The starting design was a nanobody set against a DUF493 domain-containing protein from Bacteroidota, with all three CDR loops meeting a surface of strands and neighbouring loops.

The target sequence, possibly one domain of the full protein: MAPSKIPSSDNQEWWDDFKNLLEDQYDFPSLYLFKFIAPKEQMADLKEVFIGNDINVKASSKGKYQSVTSRILVDSSQEIIDIYQRAGSIEGVISL

The starting nanobody: QVQLQESGGGLVQAGGSLRLSCAASGNSYVIIGMGWYRQAPGKEREFVAGILVEDIDYADSVKGRFTISRDNAKNTVYLQMNSLKPEDTAVYYCAAEYDELDGLYWGQGTQVTVSS

A model of the two together, with the target as the first chain:
């Protein structure tokens, strides 16, 4: 999947559609793979979104960007949405 | 396993235009960057244009004449080449950078020949 911007939390219709998609595709609890990329300056904030969970961090070839990968056992679609919205509040974070 | 397929090369007169395409397939790794390099006979491969995450960059020699774009749904990058010059003659290579992999991955190249 190609990188995409995370919509504003104010975009109610988009998030309602995403929630419906998640509930159609997952039986909770389920393992969900989160993957985000951001400029390296934003990584401290991005890593805080995943406190308490294992993460893997990889730098891009030129070092300007770093990605965070975390596989989390989530109890609901809302937990996934909460994580996306927290990550999306950080300037420059892109969903992978 | 990584496969990059270029297309759109050919012979064109100076001042003309060509559009190159490159589609990535063959794996589930996430692409974070795609771009174009070129190599003329007897010269080193040189950067032409690229998209890394949201950043777009061009070599100075092509700014204003070439435009890179992508179709995220198709994992495809395009290079629109306008106002072509004989010095643009080269084999053009697509390159991709993947999140989970180190380095650049390359297509087999497509020939662009600009005649005077």
């Amino acid at each position: 999947m190609a990188p995409s911007k995370i919509p504003s939390s104010d975009n109610q219709e988009w998030w309602d559609d995403f929630k419906n998609l998640l509930e159609d595709q997952y039986d909770f609890p389920s393992l969900y793979l989160f993957k985000f990329i951001a400029p390296k300056e934003q990584m401290a904030d991005l890593k805080e979104v995943f406190i308490g969970n294992d993460i893997n961090v990889k730098a891009s070839s030129k070092g300007k960007y770093q990605s965070v990968t975390s596989r989390i056992l989530v109890d609901s679609s809302q937990e996934i949405i909460d994580i996306y919205q927290r990550a999306g509040s950080i300037e420059g974070v892109i969903s992978l | 396993q990584v496969q990059l397929q270029e297309s759109g090369g050919g012979l064109v007169q100076a001042g003309g235009s060509l559009r190159l395409s490159c589609a990535a397939s063959g794996n589930s790794y996430v692409i974070i960057g795609m771009g174009w390099y070129r190599q003329a006979p007897g010269k080193e491969r040189e950067f032409v244009a690229g998209i890394l995450v949201e950043d777009i960059d061009y070599a100075d020699s092509v700014k204003g004449r070439f435009t890179i774009s992508r179709d995220n749904a198709k994992n495809t990058v395009y290079l629109q080449m306008n106002s072509l010059k004989p010095e643009d003659t080269a084999v053009y290579y697509c390159a991709a950078e993947y999140d989970e992999l180190d380095g650049l991955y390359w297509g087999q190249g497509t020939q662009v020949t600009v005649s005077s």

Numbering runs sequentially along each chain, with no antibody scheme, and residues belong to the nanobody unless marked as the target's. Every structure and binding outcome here was computed, and none was measured.

In CDR1, V30 and I32 rested on target L96, with I32 also reaching target I37. In CDR2, L52, V53 and D55 gathered around target Y65, while E54 and D55 formed salt bridges with target K5 and K64, respectively. CDR3 was largely polar: E97 hydrogen-bonded to target S61, D99 paired with target K35, and D102 with target K58. Framework residue N72 touched target A2. Each step was compared with the template, the best design up to that point, beginning with this one.

Step 1 combined D55L+E97Y. Besides its salt bridge, D55 had lain against target Y65 and hydrogen-bonded to it, while E97 had bonded to the backbone and side chain of target S61. The pair ranked worse. The variant could not be placed reliably on the target, so its contacts were unknown. Losing the carboxylates probably cost useful polar bonds, though neither substitution could be blamed alone.

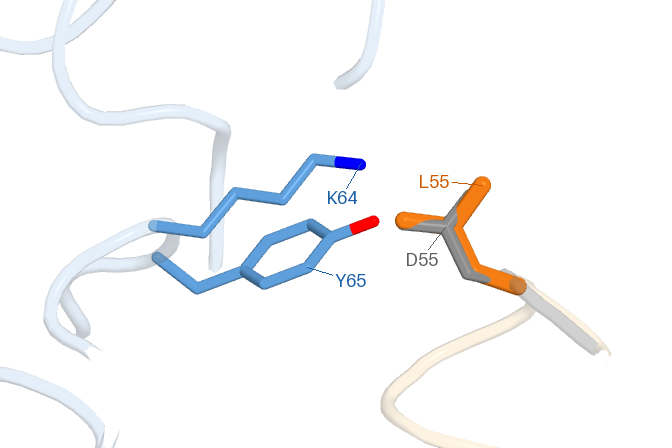
D55L is laid onto the template's pose, with the old side chain gray, the new one orange, and target K64 and Y65 blue. Throughout, dashed lines are the polar contacts of just the one model drawn; a bond that most other predictions lack is treated as absent in the text.

Step 2 made the substitution D99P in CDR3. The aspartate had paired with target K35, hydrogen-bonded to target S67, touched target L96 and made a backbone hydrogen bond to target K58. Computed binding went down, and no dependable pose emerged. Proline restricts the backbone and has no polar side chain, either of which may have unsettled this network.

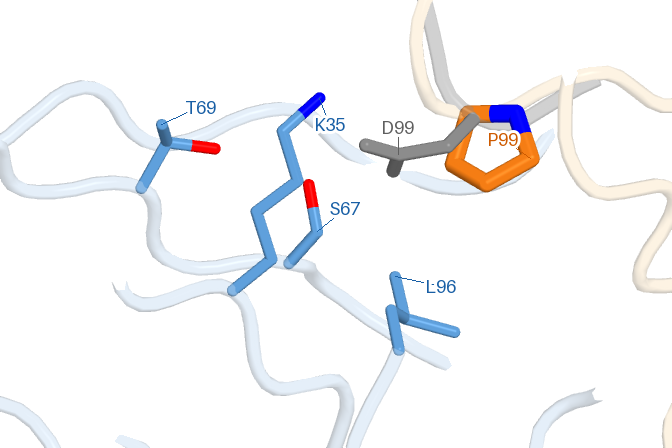
D99P is shown with target K35, S67, T69 and L96.

In step 3, V30I enlarged the CDR1 residue resting on target L96. This design was predicted to bind better and became the template. I30 kept the same partner, so the extra carbon presumably improved an existing hydrophobic fit.

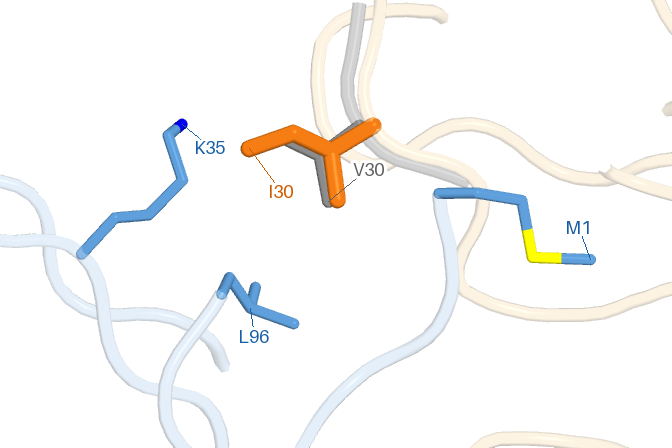
V30I appears beside target M1, K35 and L96.

Step 4 introduced V53R in CDR2, where the template's valine nestled among target I37, Y65 and I94. The modelled interaction got much weaker, and the arginine's position was uncertain. A long, charged side chain was probably hard to accommodate in a largely hydrophobic site, where it would shed water with little compensation.

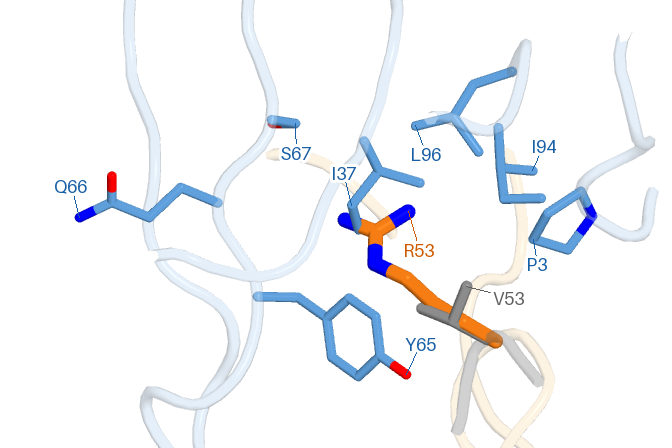
V53R is overlaid on the template's pose among target residues including I37, Y65, I94 and L96.

Step 5, E54D, shortened a CDR2 side chain that had bridged to target K5 and leaned on target I94. It ranked worse, with no trustworthy placement. Aspartate keeps the charge but has one less methylene, so it may have offered target I94 less nonpolar surface while drawing the charge closer to it.

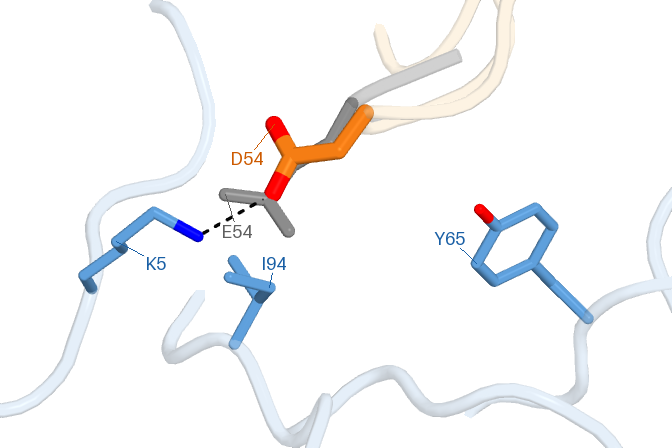
E54D is drawn with target K5, Y65 and I94.

Step 6 changed neighbouring CDR3 residues with D99S+E100D. D99 had engaged target K35, K58, S67 and L96, whereas E100 had only grazed target K35 and K58. Predicted binding fell, and the new contacts could not be established. Serine may have been too small to replace the lost salt bridge with packing, but its effect was not separated from that of E100D.

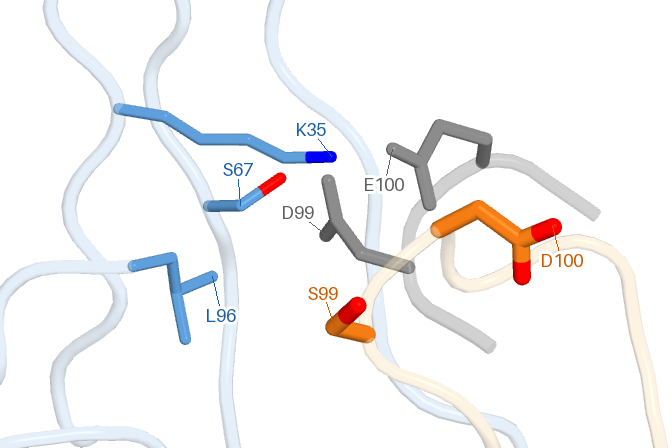
D99S+E100D is shown near target K35, S67 and L96.

Step 7 tried E54D+Y98F, altering the glutamate that met target K5 and I94 along with a CDR3 tyrosine that just brushed target K58. The design was predicted to bind worse, and its pose was unresolved. Since E54D had lowered the ranking alone, it could account for this result, leaving the effect of Y98F unknown.

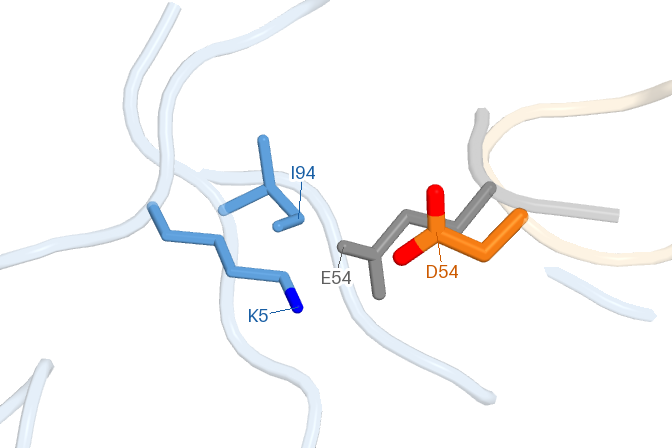
The E54D substitution of this pair appears with target K5 and I94.

In step 8, Y98P replaced that same tyrosine at the fringe of target K58. The modelled interaction weakened, and no reliable arrangement was found. So marginal a contact did not explain the loss; proline may instead have changed the shape of CDR3.

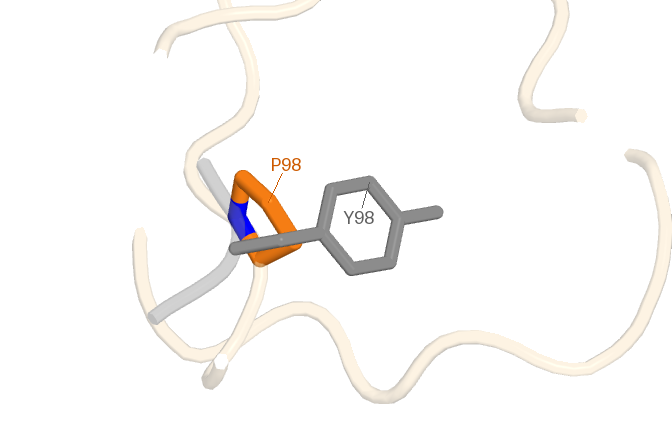
Y98P is shown with no target residue near enough to draw.

Step 9 was D99W, putting a large aromatic group where aspartate had paired with target K35 and contacted target K58, S67 and L96. Computed binding was about level, and the template was retained. W99 lost the salt bridge but lay against target K35 and L96 and kept the hydrogen bonds to target K58 and S67. Elsewhere, I32 lost contact with target L96. The broad ring, which can also donate a hydrogen bond, plausibly made up for these losses.

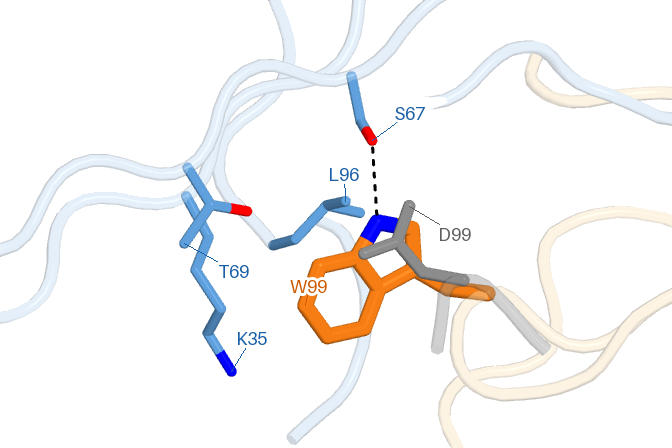
D99W is drawn among target K35, S67, T69 and L96.

Step 10 tested D99L, again replacing the aspartate that linked target K35, K58, S67 and L96. This variant ranked worse and could not be positioned with confidence. Leucine has neither a charge nor side-chain hydrogen bonding, which suggested that hydrophobic bulk alone was insufficient here.

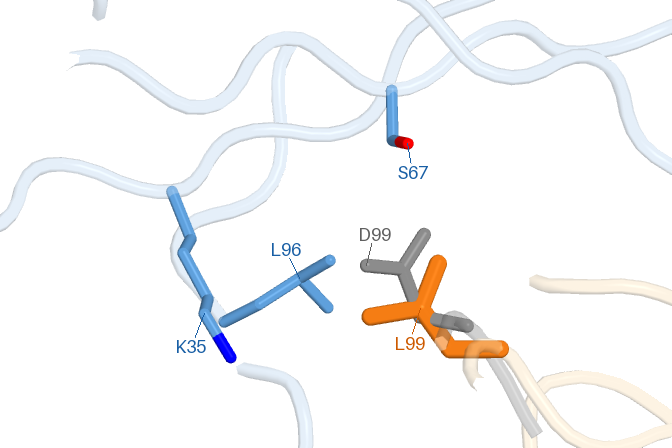
D99L appears alongside target K35, S67 and L96.

Step 11 joined I31M+D102T. In CDR1, I31 had lightly touched target M1 and P3; in CDR3, D102 had formed a salt bridge with target K58. Computed binding dropped. M31 only skimmed target P3, and T102 had no lasting partner, although E100 gained a salt bridge with target K35. Losing the charge pair at 102 was the likelier cause, but neither substitution was tested alone.

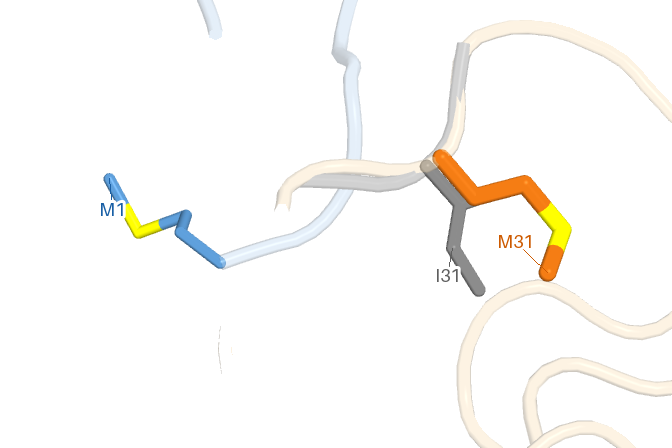
I31M is shown next to target M1.

Step 12, L52I, moved the branch point of a CDR2 side chain lying against target Y65. The design ranked about the same and was not carried forward. I52 kept that contact and reached target K62, while I32 picked up target S60. These added contacts brought no clear predicted benefit.

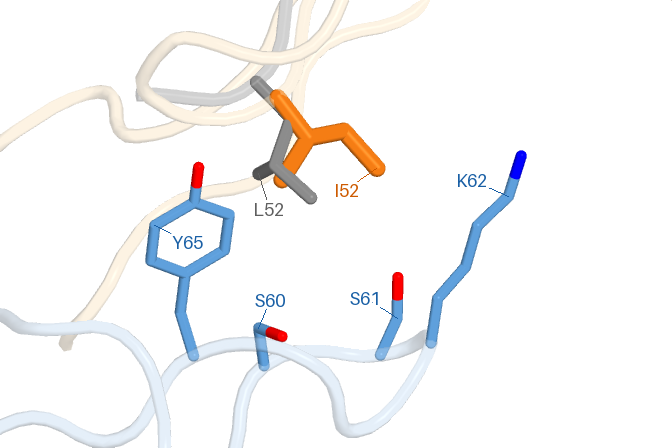
L52I is drawn with target S60, S61, K62 and Y65.

Step 13 made D55V. In this template, the aspartate sat against target Y65 and hydrogen-bonded to it. The variant was predicted to bind worse, with too uncertain a pose to assign contacts. Valine's side chain cannot make that bond, so the result pointed to a need for polarity at 55, consistent with step 1.

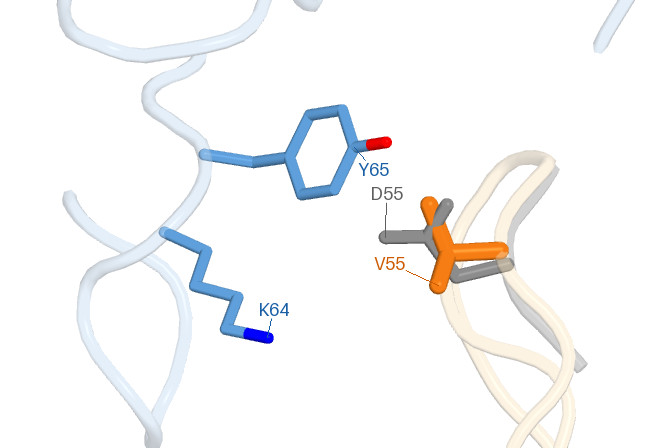
D55V appears beside target K64 and Y65.

In step 14, E54Q removed the charge from the residue that paired with target K5 and rested on target I94. The modelled interaction was essentially unchanged, and the template stayed. Q54 still touched target I94 without the salt bridge, suggesting that packing mattered more here than charge.

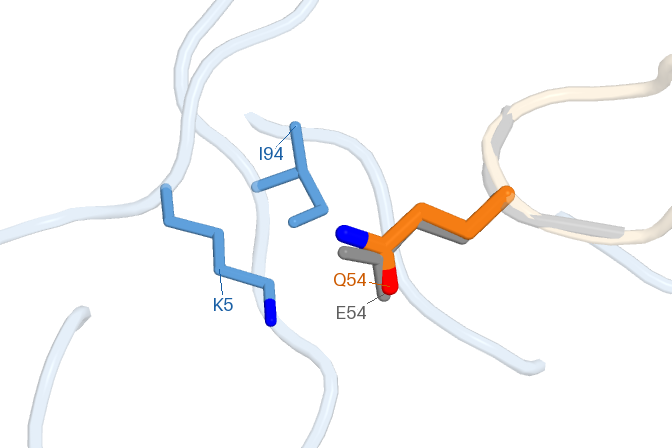
E54Q is shown with target K5 and I94.

Step 15 combined I32R+D102S. I32 had covered target I37 and L96, and D102 had paired with target K58. Computed binding went down sharply, leaving no credible pose. Arginine on a hydrophobic patch and the loss of a salt bridge could both have contributed. The milder decline in step 11, which also removed D102, cast suspicion on I32R without isolating it.

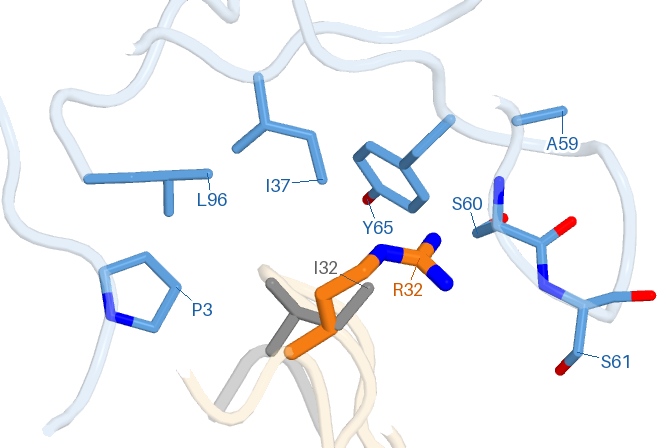
I32R is laid onto the template's pose amid target residues including I37, S60, Y65 and L96.

Step 16 introduced E54L, exchanging the glutamate beside target K5 and I94 for a nonpolar residue. The modelled interaction got stronger, and this design, carrying V30I+E54L, became the template. L54 packed against both target residues, and E100 gained a salt bridge with target K35. Lysine has a long hydrocarbon stem beneath its charge, so target K5 and I94 together probably offered a surface suited to leucine.

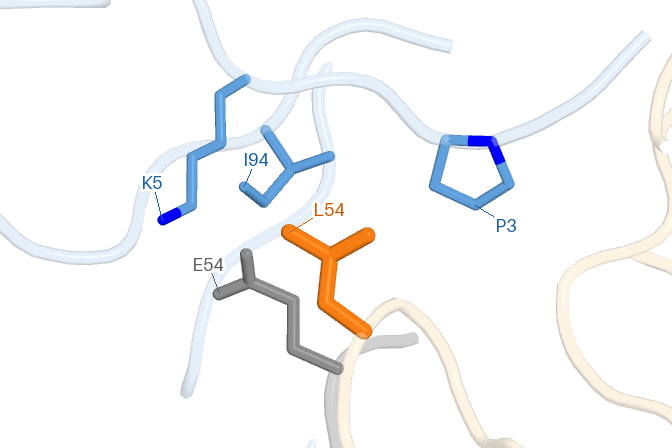
E54L is drawn near target P3, K5 and I94.

Step 17 applied I30T+L52E. In the template, I30 lay against target K35 and L96, and L52 against target Y65. The design was predicted to bind far better and became the template. T30 kept the contact with target L96, while E52 now rested on target K62. A negative charge may have suited this lysine-bearing loop, although no salt bridge was seen for E52. The contacts did not fully explain so large a gain, and neither substitution could take the credit alone.

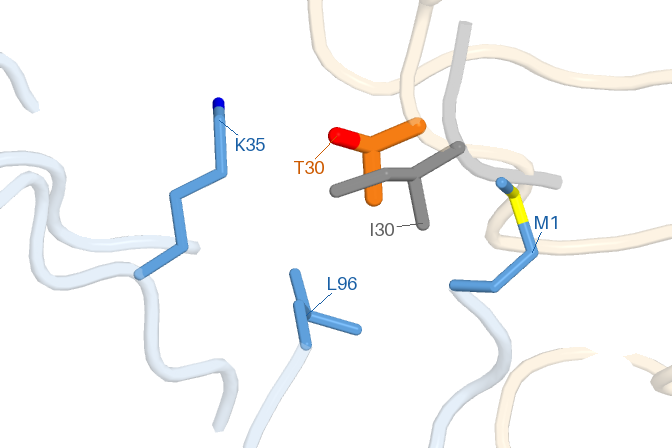
I30T appears with target M1, K35 and L96.

Step 18, L54V, trimmed a side chain that by then touched target P3, K5 and I94. Computed binding held about steady, so leucine was kept. V54 retained only target I94, while E52 gained a hydrogen bond to target S61 and D55 settled against target K64. Those adjustments may have offset the smaller side chain.

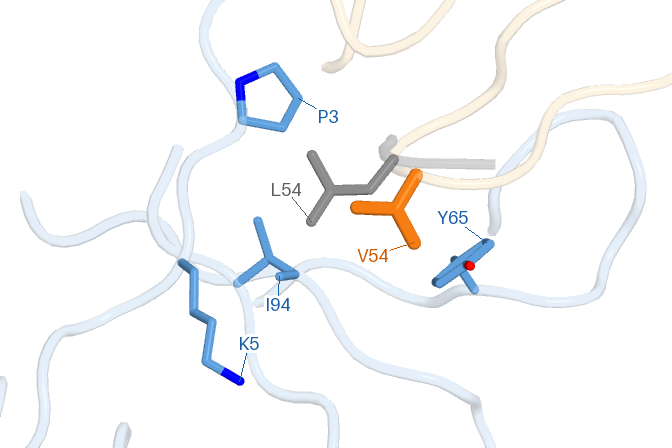
L54V is shown among target P3, K5, Y65 and I94.

The best design overall came from step 17 and differed from the start by V30T+L52E+E54L. It ranked far better than the starting nanobody, and its interface was predicted with moderate confidence.

Its sequence: QVQLQESGGGLVQAGGSLRLSCAASGNSYTIIGMGWYRQAPGKEREFVAGIEVLDIDYADSVKGRFTISRDNAKNTVYLQMNSLKPEDTAVYYCAAEYDELDGLYWGQGTQVTVSS

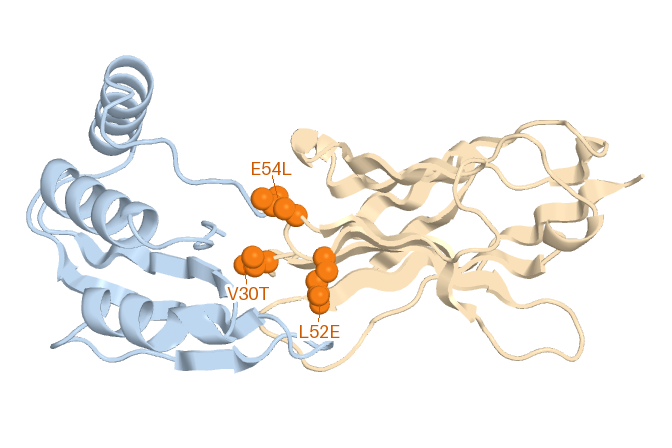
The whole final complex is shown with the target pale blue, the nanobody pale orange, and side chains that differ from the start as orange spheres.

Taken together, the predictions favored a hydrophobic centre bordered by polar and acidic residues. I32, V53 and L54 covered the patch formed by target I37, Y65, I94 and L96, with leucine or valine preferred over an acid at 54. Beside them, threonine at 30 and glutamate at 52 were favored as a pair, facing target L96 and K62. The polar border rested on D55 at target K64 and Y65, E97 at target S61, and D99, E100 and D102 at target K35 and K58, although 97, 100 and 102 were changed only in combinations. At 99, tryptophan was the only replacement tried that matched aspartate. The predictions argued against arginine in the hydrophobic centre, proline at 98 or 99, aspartate at 54, and aliphatic side chains in place of the hydrogen-bonding aspartates at 55 and 99.